A binder for this site must cover nonpolar side chains while accommodating the charged and polar groups beside them, on a surface built from both helix and loop. The target is a DUF982 domain-containing protein from Rhizobiaceae, possibly a single domain of it, and the binder is an 86-residue minibinder. All structures and binding effects described here are computed, and none is measured.

Target sequence: MLVNRWEKPLILERDGLRVTITSTEEGVNWLAHEPGQANQAWQHAWQTCRAVHEGRLPAEEARSAVLLAAANRRH

Starting binder, the first working design: SNEKIELIKSSIVFFVSMVKNQAKDEKLAEKLIKTFLKKVAKIFSKYKEELENAKTEEERDKVWEKIVDEVREVYRELLQLFEKLQ

Backbone model:
């Protein structure tokens, strides 16, 4: 049984509070509660996390995509 | 265990989202989503007694591992069916 964990956690912010996520599955939860789901970085992260969940991409690709989505969320 | 619950939630979220957004026929989408959720509920029902009777966290975690494995199998099977029907 494999959880898609990342070697390094992401430390993200939501409503001024620190959120630490360590896996693709936690990344999916963060993305699902993020407003502005229409932007391109969010869509890329969602599809990347799905590909990782389905075993088509390594978990670190999801980490990179979620980080990018977090960086672009205020556009 | 908590991480295994998150795996199951992710499978549900991805399956429902994909079918709702990509299905050509709304009635087909509804049927596939209902089928997926019904199969997941049956898996939980199958393991309910084993979970209730588990005496340690290790025993409970092993039962959750079986549940996750079966949910992943249903996810793969229904995803393949969805792709064929499109």
């Amino acid at each position: 049984m494999l959880v898609n964990r990342w070697e390094k956690p992401l430390i993200l912010e939501r409503d001024g509070l620190r959120v630490t996520i360590t896996s693709t599955e936690e990344g999916v939860n963060w993305l699902a509660h993020e407003p502005g789901q229409a932007n391109q970085a969010w869509q890329h992260a969602w599809q990347t996390c799905r590909a990782v969940h389905e075993g088509r991409l390594p978990a670190e690709e999801a980490r990179s995509a979620v980080l990018l989505a977090a960086a672009n969320r205020r556009h | 265990s908590n991480e295994k619950i998150e795996l199951i939630k992710s499978s549900i979220v991805f399956f429902v989202s994909m079918v709702k957004n990509q299905a050509k026929d709304e009635k087909l989408a509804e049927k596939l989503i209902k089928t997926f959720l019904k199969k997941v509920a049956k898996i939980f029902s199958k393991y309910k007694e084993e979970l209730e009777n588990a005496k340690t966290e290790e025993e409970r975690d092993k039962v959750w591992e079986k549940i996750v494995d079966e949910v992943r199998e249903v996810y793969r099977e229904l995803l393949q069916l969805f792709e064929k029907l499109q």

## Alanine at 13

The predicted effect of V13->A is strongly negative. In the working design, V13 on binder helix 1 rests against target W46; with alanine, no reliable binding arrangement is predicted. Valine's branched side chain probably supplies nonpolar contact that a lone methyl group cannot.

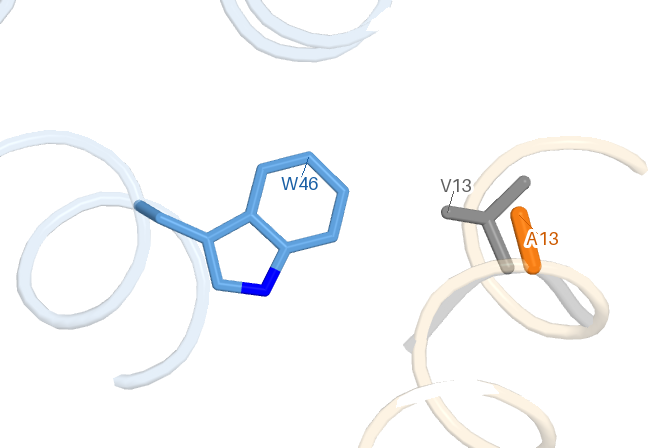
V13->A on the earlier pose near target W46, with the old side chain gray, the new one orange and target residues blue. The close-ups each come from a single predicted structure, whose polar contacts are dashed; some don't hold up in repeat predictions, and the text doesn't count them.

## Tryptophan at 22

Q22->W has a large negative predicted effect. Binder Q22, on helix 1, only grazes target R50, and the mutant cannot be placed with confidence. So slight a contact explains little, though the bulky indole may be hard to accommodate.

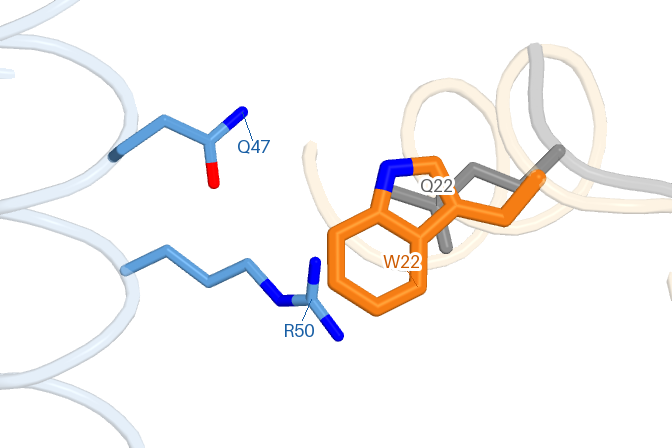
Q22->W on the earlier pose, with target Q47 and R50.

## Glutamine at 75

For Y75->Q, the predicted effect is strongly negative. From binder helix 3, Y75 lies against target H53 and E54 and hydrogen-bonds to E54. The mutant has no dependable placement. Glutamine can form hydrogen bonds too, but presumably lacks the necessary reach and flat surface.

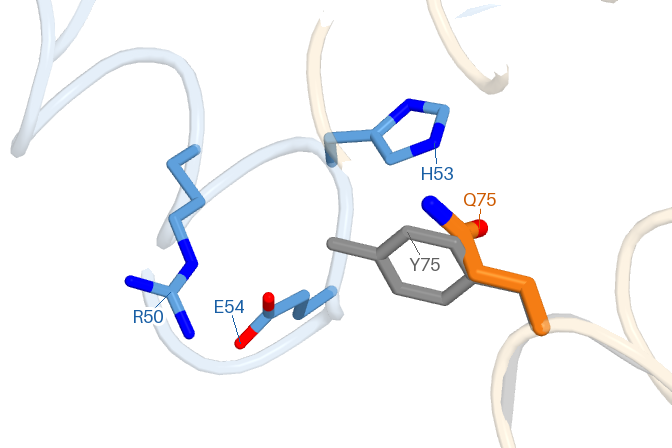
Y75->Q on the earlier pose, with target R50, H53 and E54.

## Lysine at 75

Y75->K gives a sharply negative predicted effect. Lysine could in principle pair with target E54, yet no convincing complex emerges. A flexible, complementary charge seems a poor substitute for tyrosine's ring and hydroxyl.

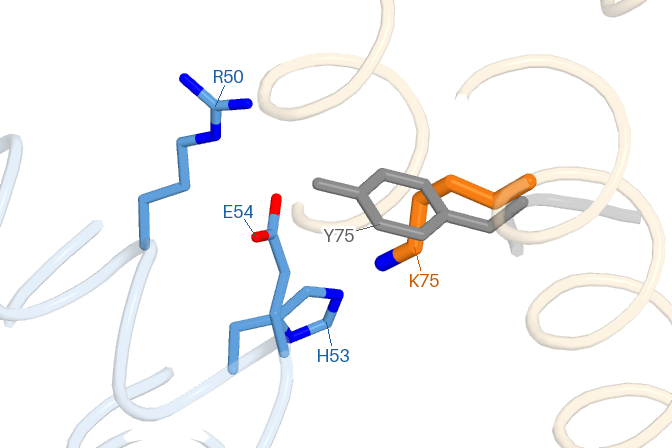
Y75->K on the earlier pose, with target R50, H53 and E54.

## Phenylalanine at 65

With E65->F, the predicted effect is negative. Binder E65, on helix 3, just brushes target M1. Phenylalanine might suit a methionine neighbor, but the mutant's placement is uncertain, and the contacts do not show why.

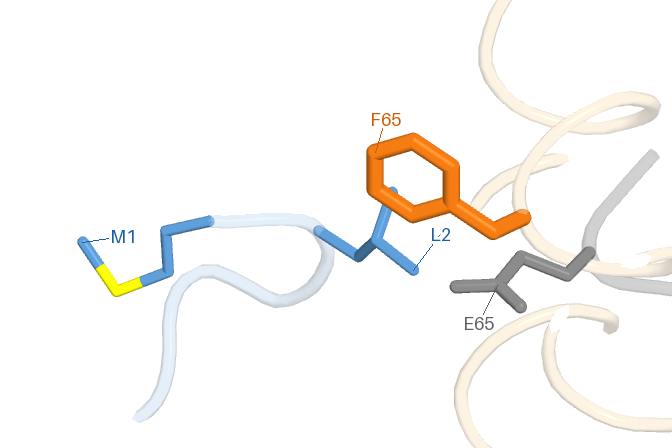
E65->F with target M1 and L2.

## Glycine at 14

The predicted effect of F14->G is strongly negative. F14, on binder helix 1, nestles among target V28, W46, C49, R50 and H53, and without it no trustworthy complex is modelled. Glycine removes the whole side chain and may also loosen the helix.

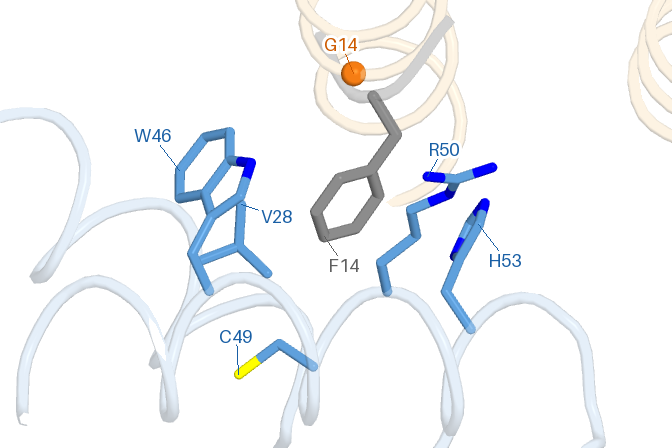
F14->G on the earlier pose, with target V28, W46, C49, R50 and H53.

## Valine at 14

F14->V has a large negative predicted effect. Valine keeps the position nonpolar, yet the binding arrangement is again unresolved. Hydrophobicity alone appears insufficient: a short branch probably cannot span the patch that the phenyl ring covers.

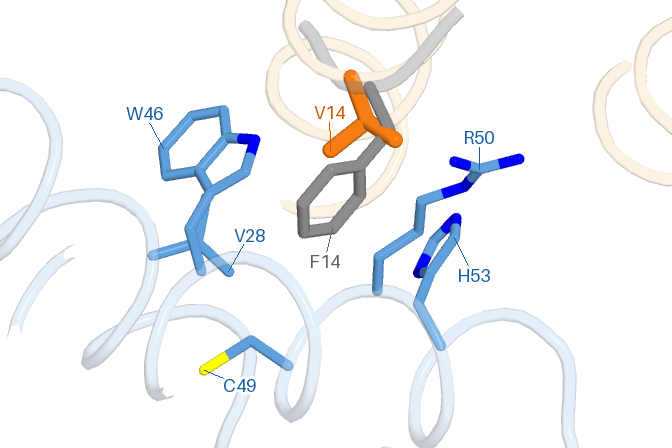
F14->V on the earlier pose, with target V28, W46, C49, R50 and H53.

## Histidine at 6

For E6->H, the predicted effect is roughly neutral. Binder E6, on helix 1, skims target E25 and N29, whereas histidine leans on target E26. The new contact brings no clear advantage, and the working design keeps glutamate.

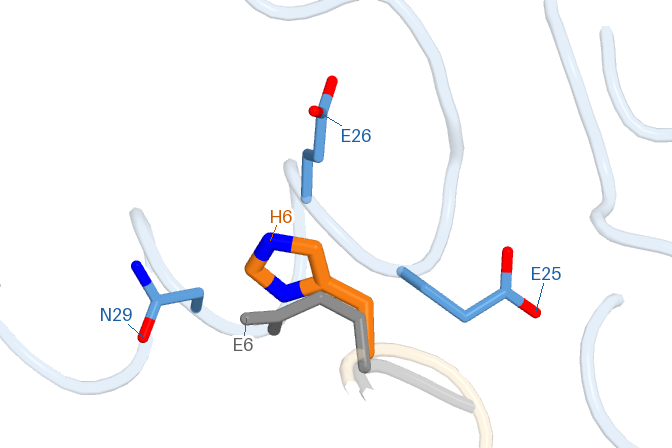
E6->H with target E25, E26 and N29.

## Tyrosine at 6

E6->Y produces a strongly negative predicted effect. The light contacts with target E25 and N29 give way to an uncertain placement. Since histidine is tolerated, the difficulty may be tyrosine's longer, less polar side chain.

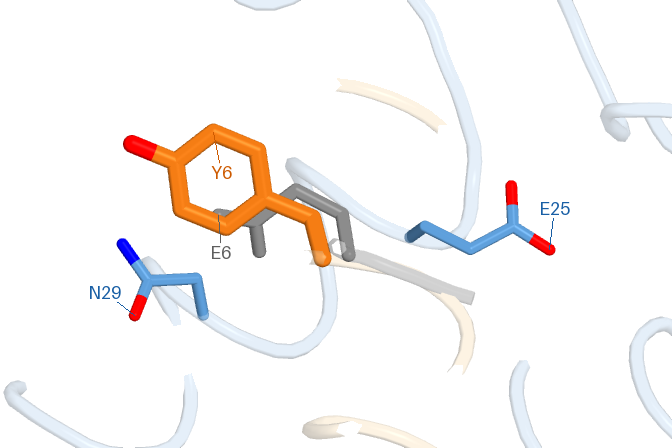
E6->Y on the earlier pose, with target E25 and N29.

## Leucine at 11

The predicted effect of S11->L is negative. S11, on binder helix 1, hydrogen-bonds to target H53, while the mutant finds no reliable fit. Leucine has no hydroxyl to offer and may crowd the histidine.

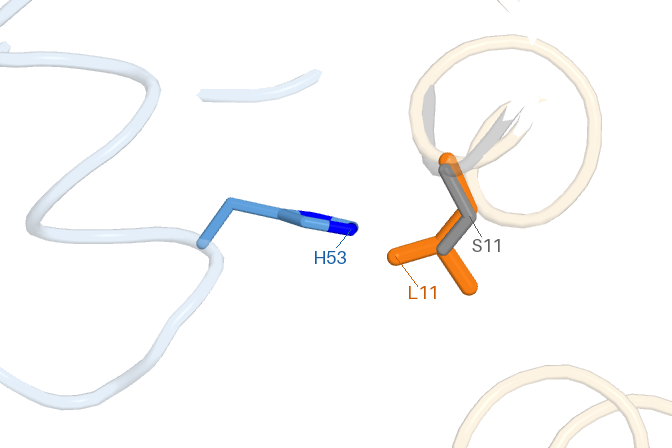
S11->L on the earlier pose, with target H53.

## Threonine at 10

S10->T has a strongly positive predicted effect. Serine at this helix 1 position hardly reaches target E25, V28 and H53, whereas threonine sits snugly against them. Its extra methyl group probably fills a small gap while the hydroxyl preserves polarity. T10 enters the working design.

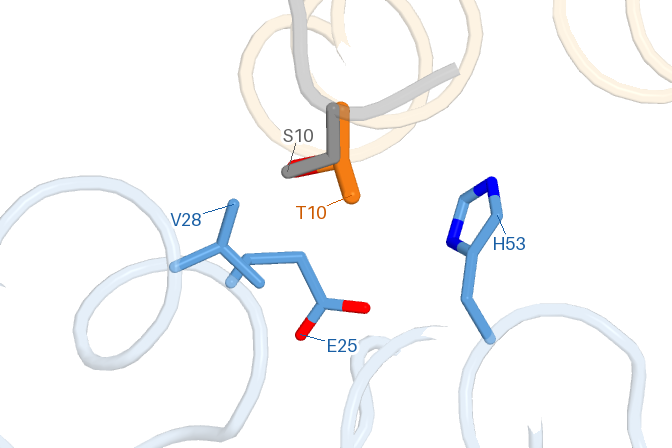
S10->T with target E25, V28 and H53.

## Aspartate at 6

With E6->D, the predicted effect is positive. Binder E6 makes only glancing contact with target E25, and D6 lies near target E26. Like charges ordinarily repel, so the contacts do not explain the gain. The working design now carries D6 and T10.

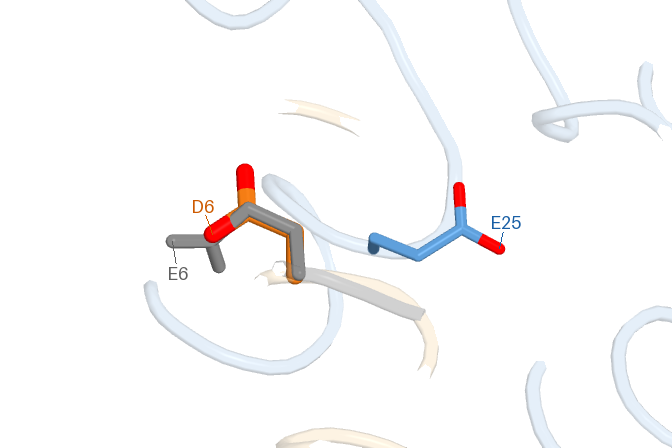
E6->D with target E25.

## Valine at 14, alongside D6 and T10

In this background, the predicted effect of F14->V is strongly negative. Phenylalanine still contacts target V28, W46, C49, R50 and H53, and valine again leaves the complex poorly defined. The gains elsewhere on helix 1 apparently cannot replace the ring.

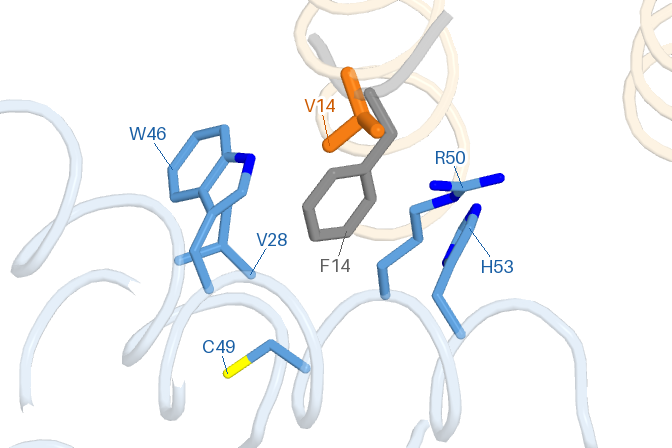
F14->V on the earlier pose, with target V28, W46, C49, R50 and H53.

## Asparagine at 75

Y75->N has a large negative predicted effect. Tyrosine contacts and hydrogen-bonds to target E54; asparagine bonds to target H53 instead, and the binder shifts. Binder M18 and Q22 now meet target W46, and binder E83 forms a salt bridge with target R50. Meanwhile, binder E3, D6 and L7 lose their respective target neighbors V3, E26 and E25. The new contacts seem not to repay the loss of tyrosine and the original seating of helix 1.

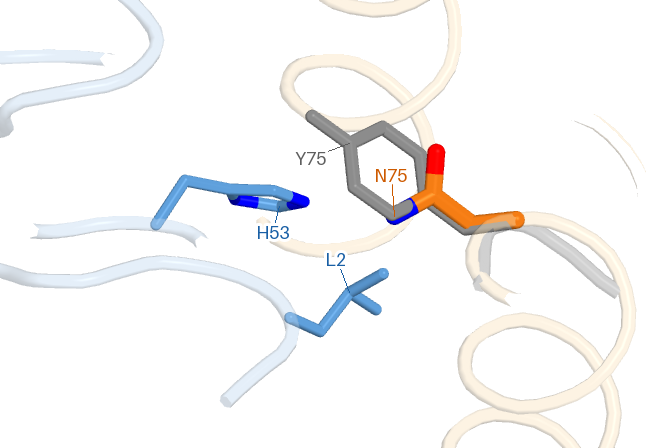
Y75->N with the old binder laid onto the new pose, showing target L2 and H53.

## Tryptophan at 75

For Y75->W, the predicted effect is strongly negative. No credible arrangement replaces the one in which tyrosine bonds to target E54. Tryptophan is aromatic, but larger, with its hydrogen-bond donor elsewhere. Together with glutamine, lysine and asparagine, it suggests that this position depends on tyrosine's particular geometry.

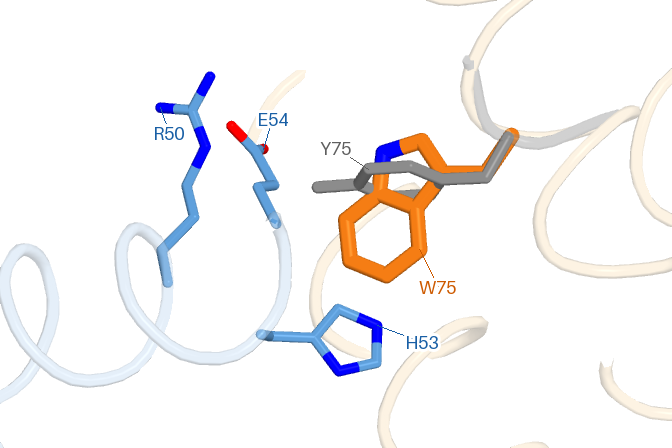
Y75->W on the earlier pose, with target R50, H53 and E54.

## Tyrosine at 7

The predicted effect of L7->Y is positive. On binder helix 1, L7 touches target M1, L2, V3 and E25. Tyrosine retains V3 and E25, gives up M1 and L2, and reaches target H53, hydrogen-bonding to its backbone. Binder S11 also gains a backbone hydrogen bond with H53, while binder R72 leaves target M1. Closer engagement of H53 plausibly outweighs these losses. Y7 joins D6 and T10 in the working design.

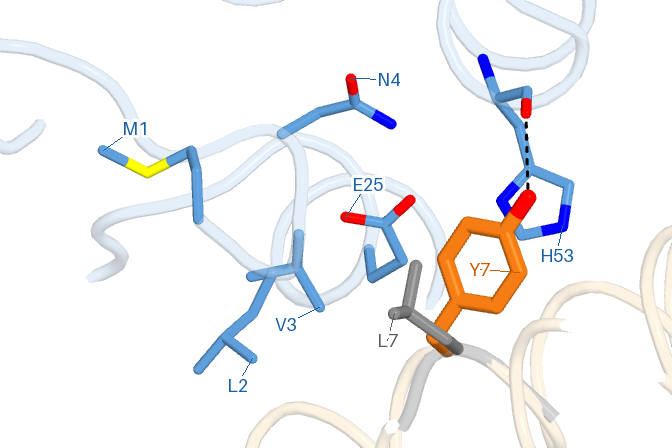
L7->Y with target M1, L2, V3, N4, E25 and H53.

## Tryptophan at 18

M18->W gives a strongly negative predicted effect. M18, on binder helix 1, lies along target R50. Tryptophan keeps that contact and adds target Q47, but the backbone hydrogen bonds linking binder Y7 and S11 with target H53 disappear. The rigid ring may nudge the helix, so that a local gain costs interactions several turns away.

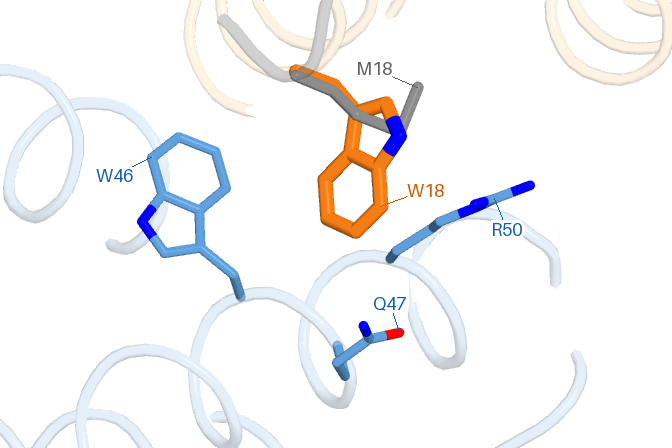
M18->W with the old binder laid onto the new pose, showing target W46, Q47 and R50.

## Leucine at 11, alongside D6, Y7 and T10

Here S11->L has a large negative predicted effect. Binder S11 now engages target H53 through both side-chain and backbone hydrogen bonding, and the mutant has no well-supported placement. With binder Y7 and T10 also gathered around H53, there may be little room for leucine.

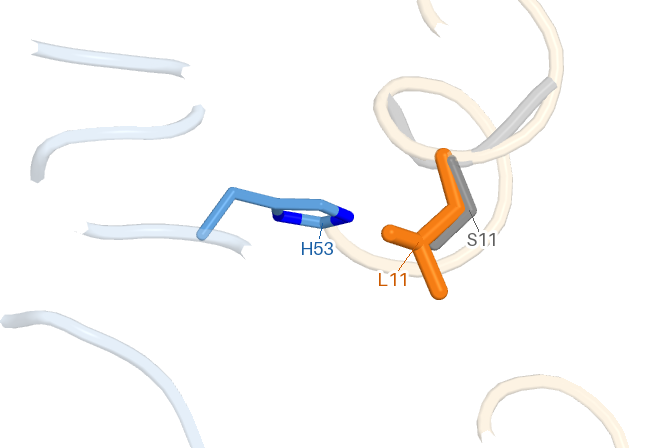
S11->L on the earlier pose, with target H53.

## What the target wants

The best design overall carries the mutations E6->D, L7->Y and S10->T. Their combined predicted effect relative to the start is strongly positive, and the interface is modelled with confidence.

Final sequence: SNEKIDYIKTSIVFFVSMVKNQAKDEKLAEKLIKTFLKKVAKIFSKYKEELENAKTEEERDKVWEKIVDEVREVYRELLQLFEKLQ

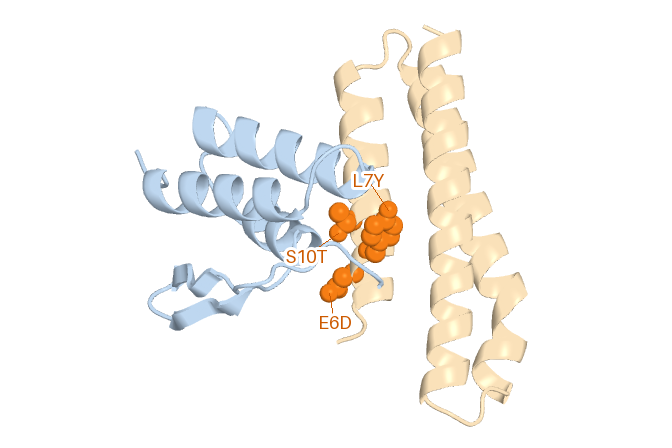
The final complex, with the target pale blue, the binder pale orange and side chains that differ from the start as orange spheres.

The predictions favor an interface carried mainly by binder helix 1. Its nonpolar center needs phenylalanine at 14 to span target V28, W46, C49, R50 and H53, supported by valine at 13 against W46 and flexible methionine at 18 along R50. Around target H53, the preferred binder side chains bear hydroxyls: tyrosine at 7 for reach, threonine at 10 for close fit and serine at 11 for compact hydrogen bonding. From helix 3, tyrosine at 75 engages target E54 and outperforms every replacement tried.

At the edge, binder E3 forms a salt bridge with target R5, although no mutant tests its importance. Aspartate is favored at binder position 6, for unclear reasons.

The predictions argue against shrinking binder V13 or F14, replacing Y75, or putting leucine at 11. They also disfavor tyrosine at 6, tryptophan at 18 or 22, and phenylalanine at 65. Added bulk appears useful where it improves the fit around target H53 while preserving the hydrogen bonding there.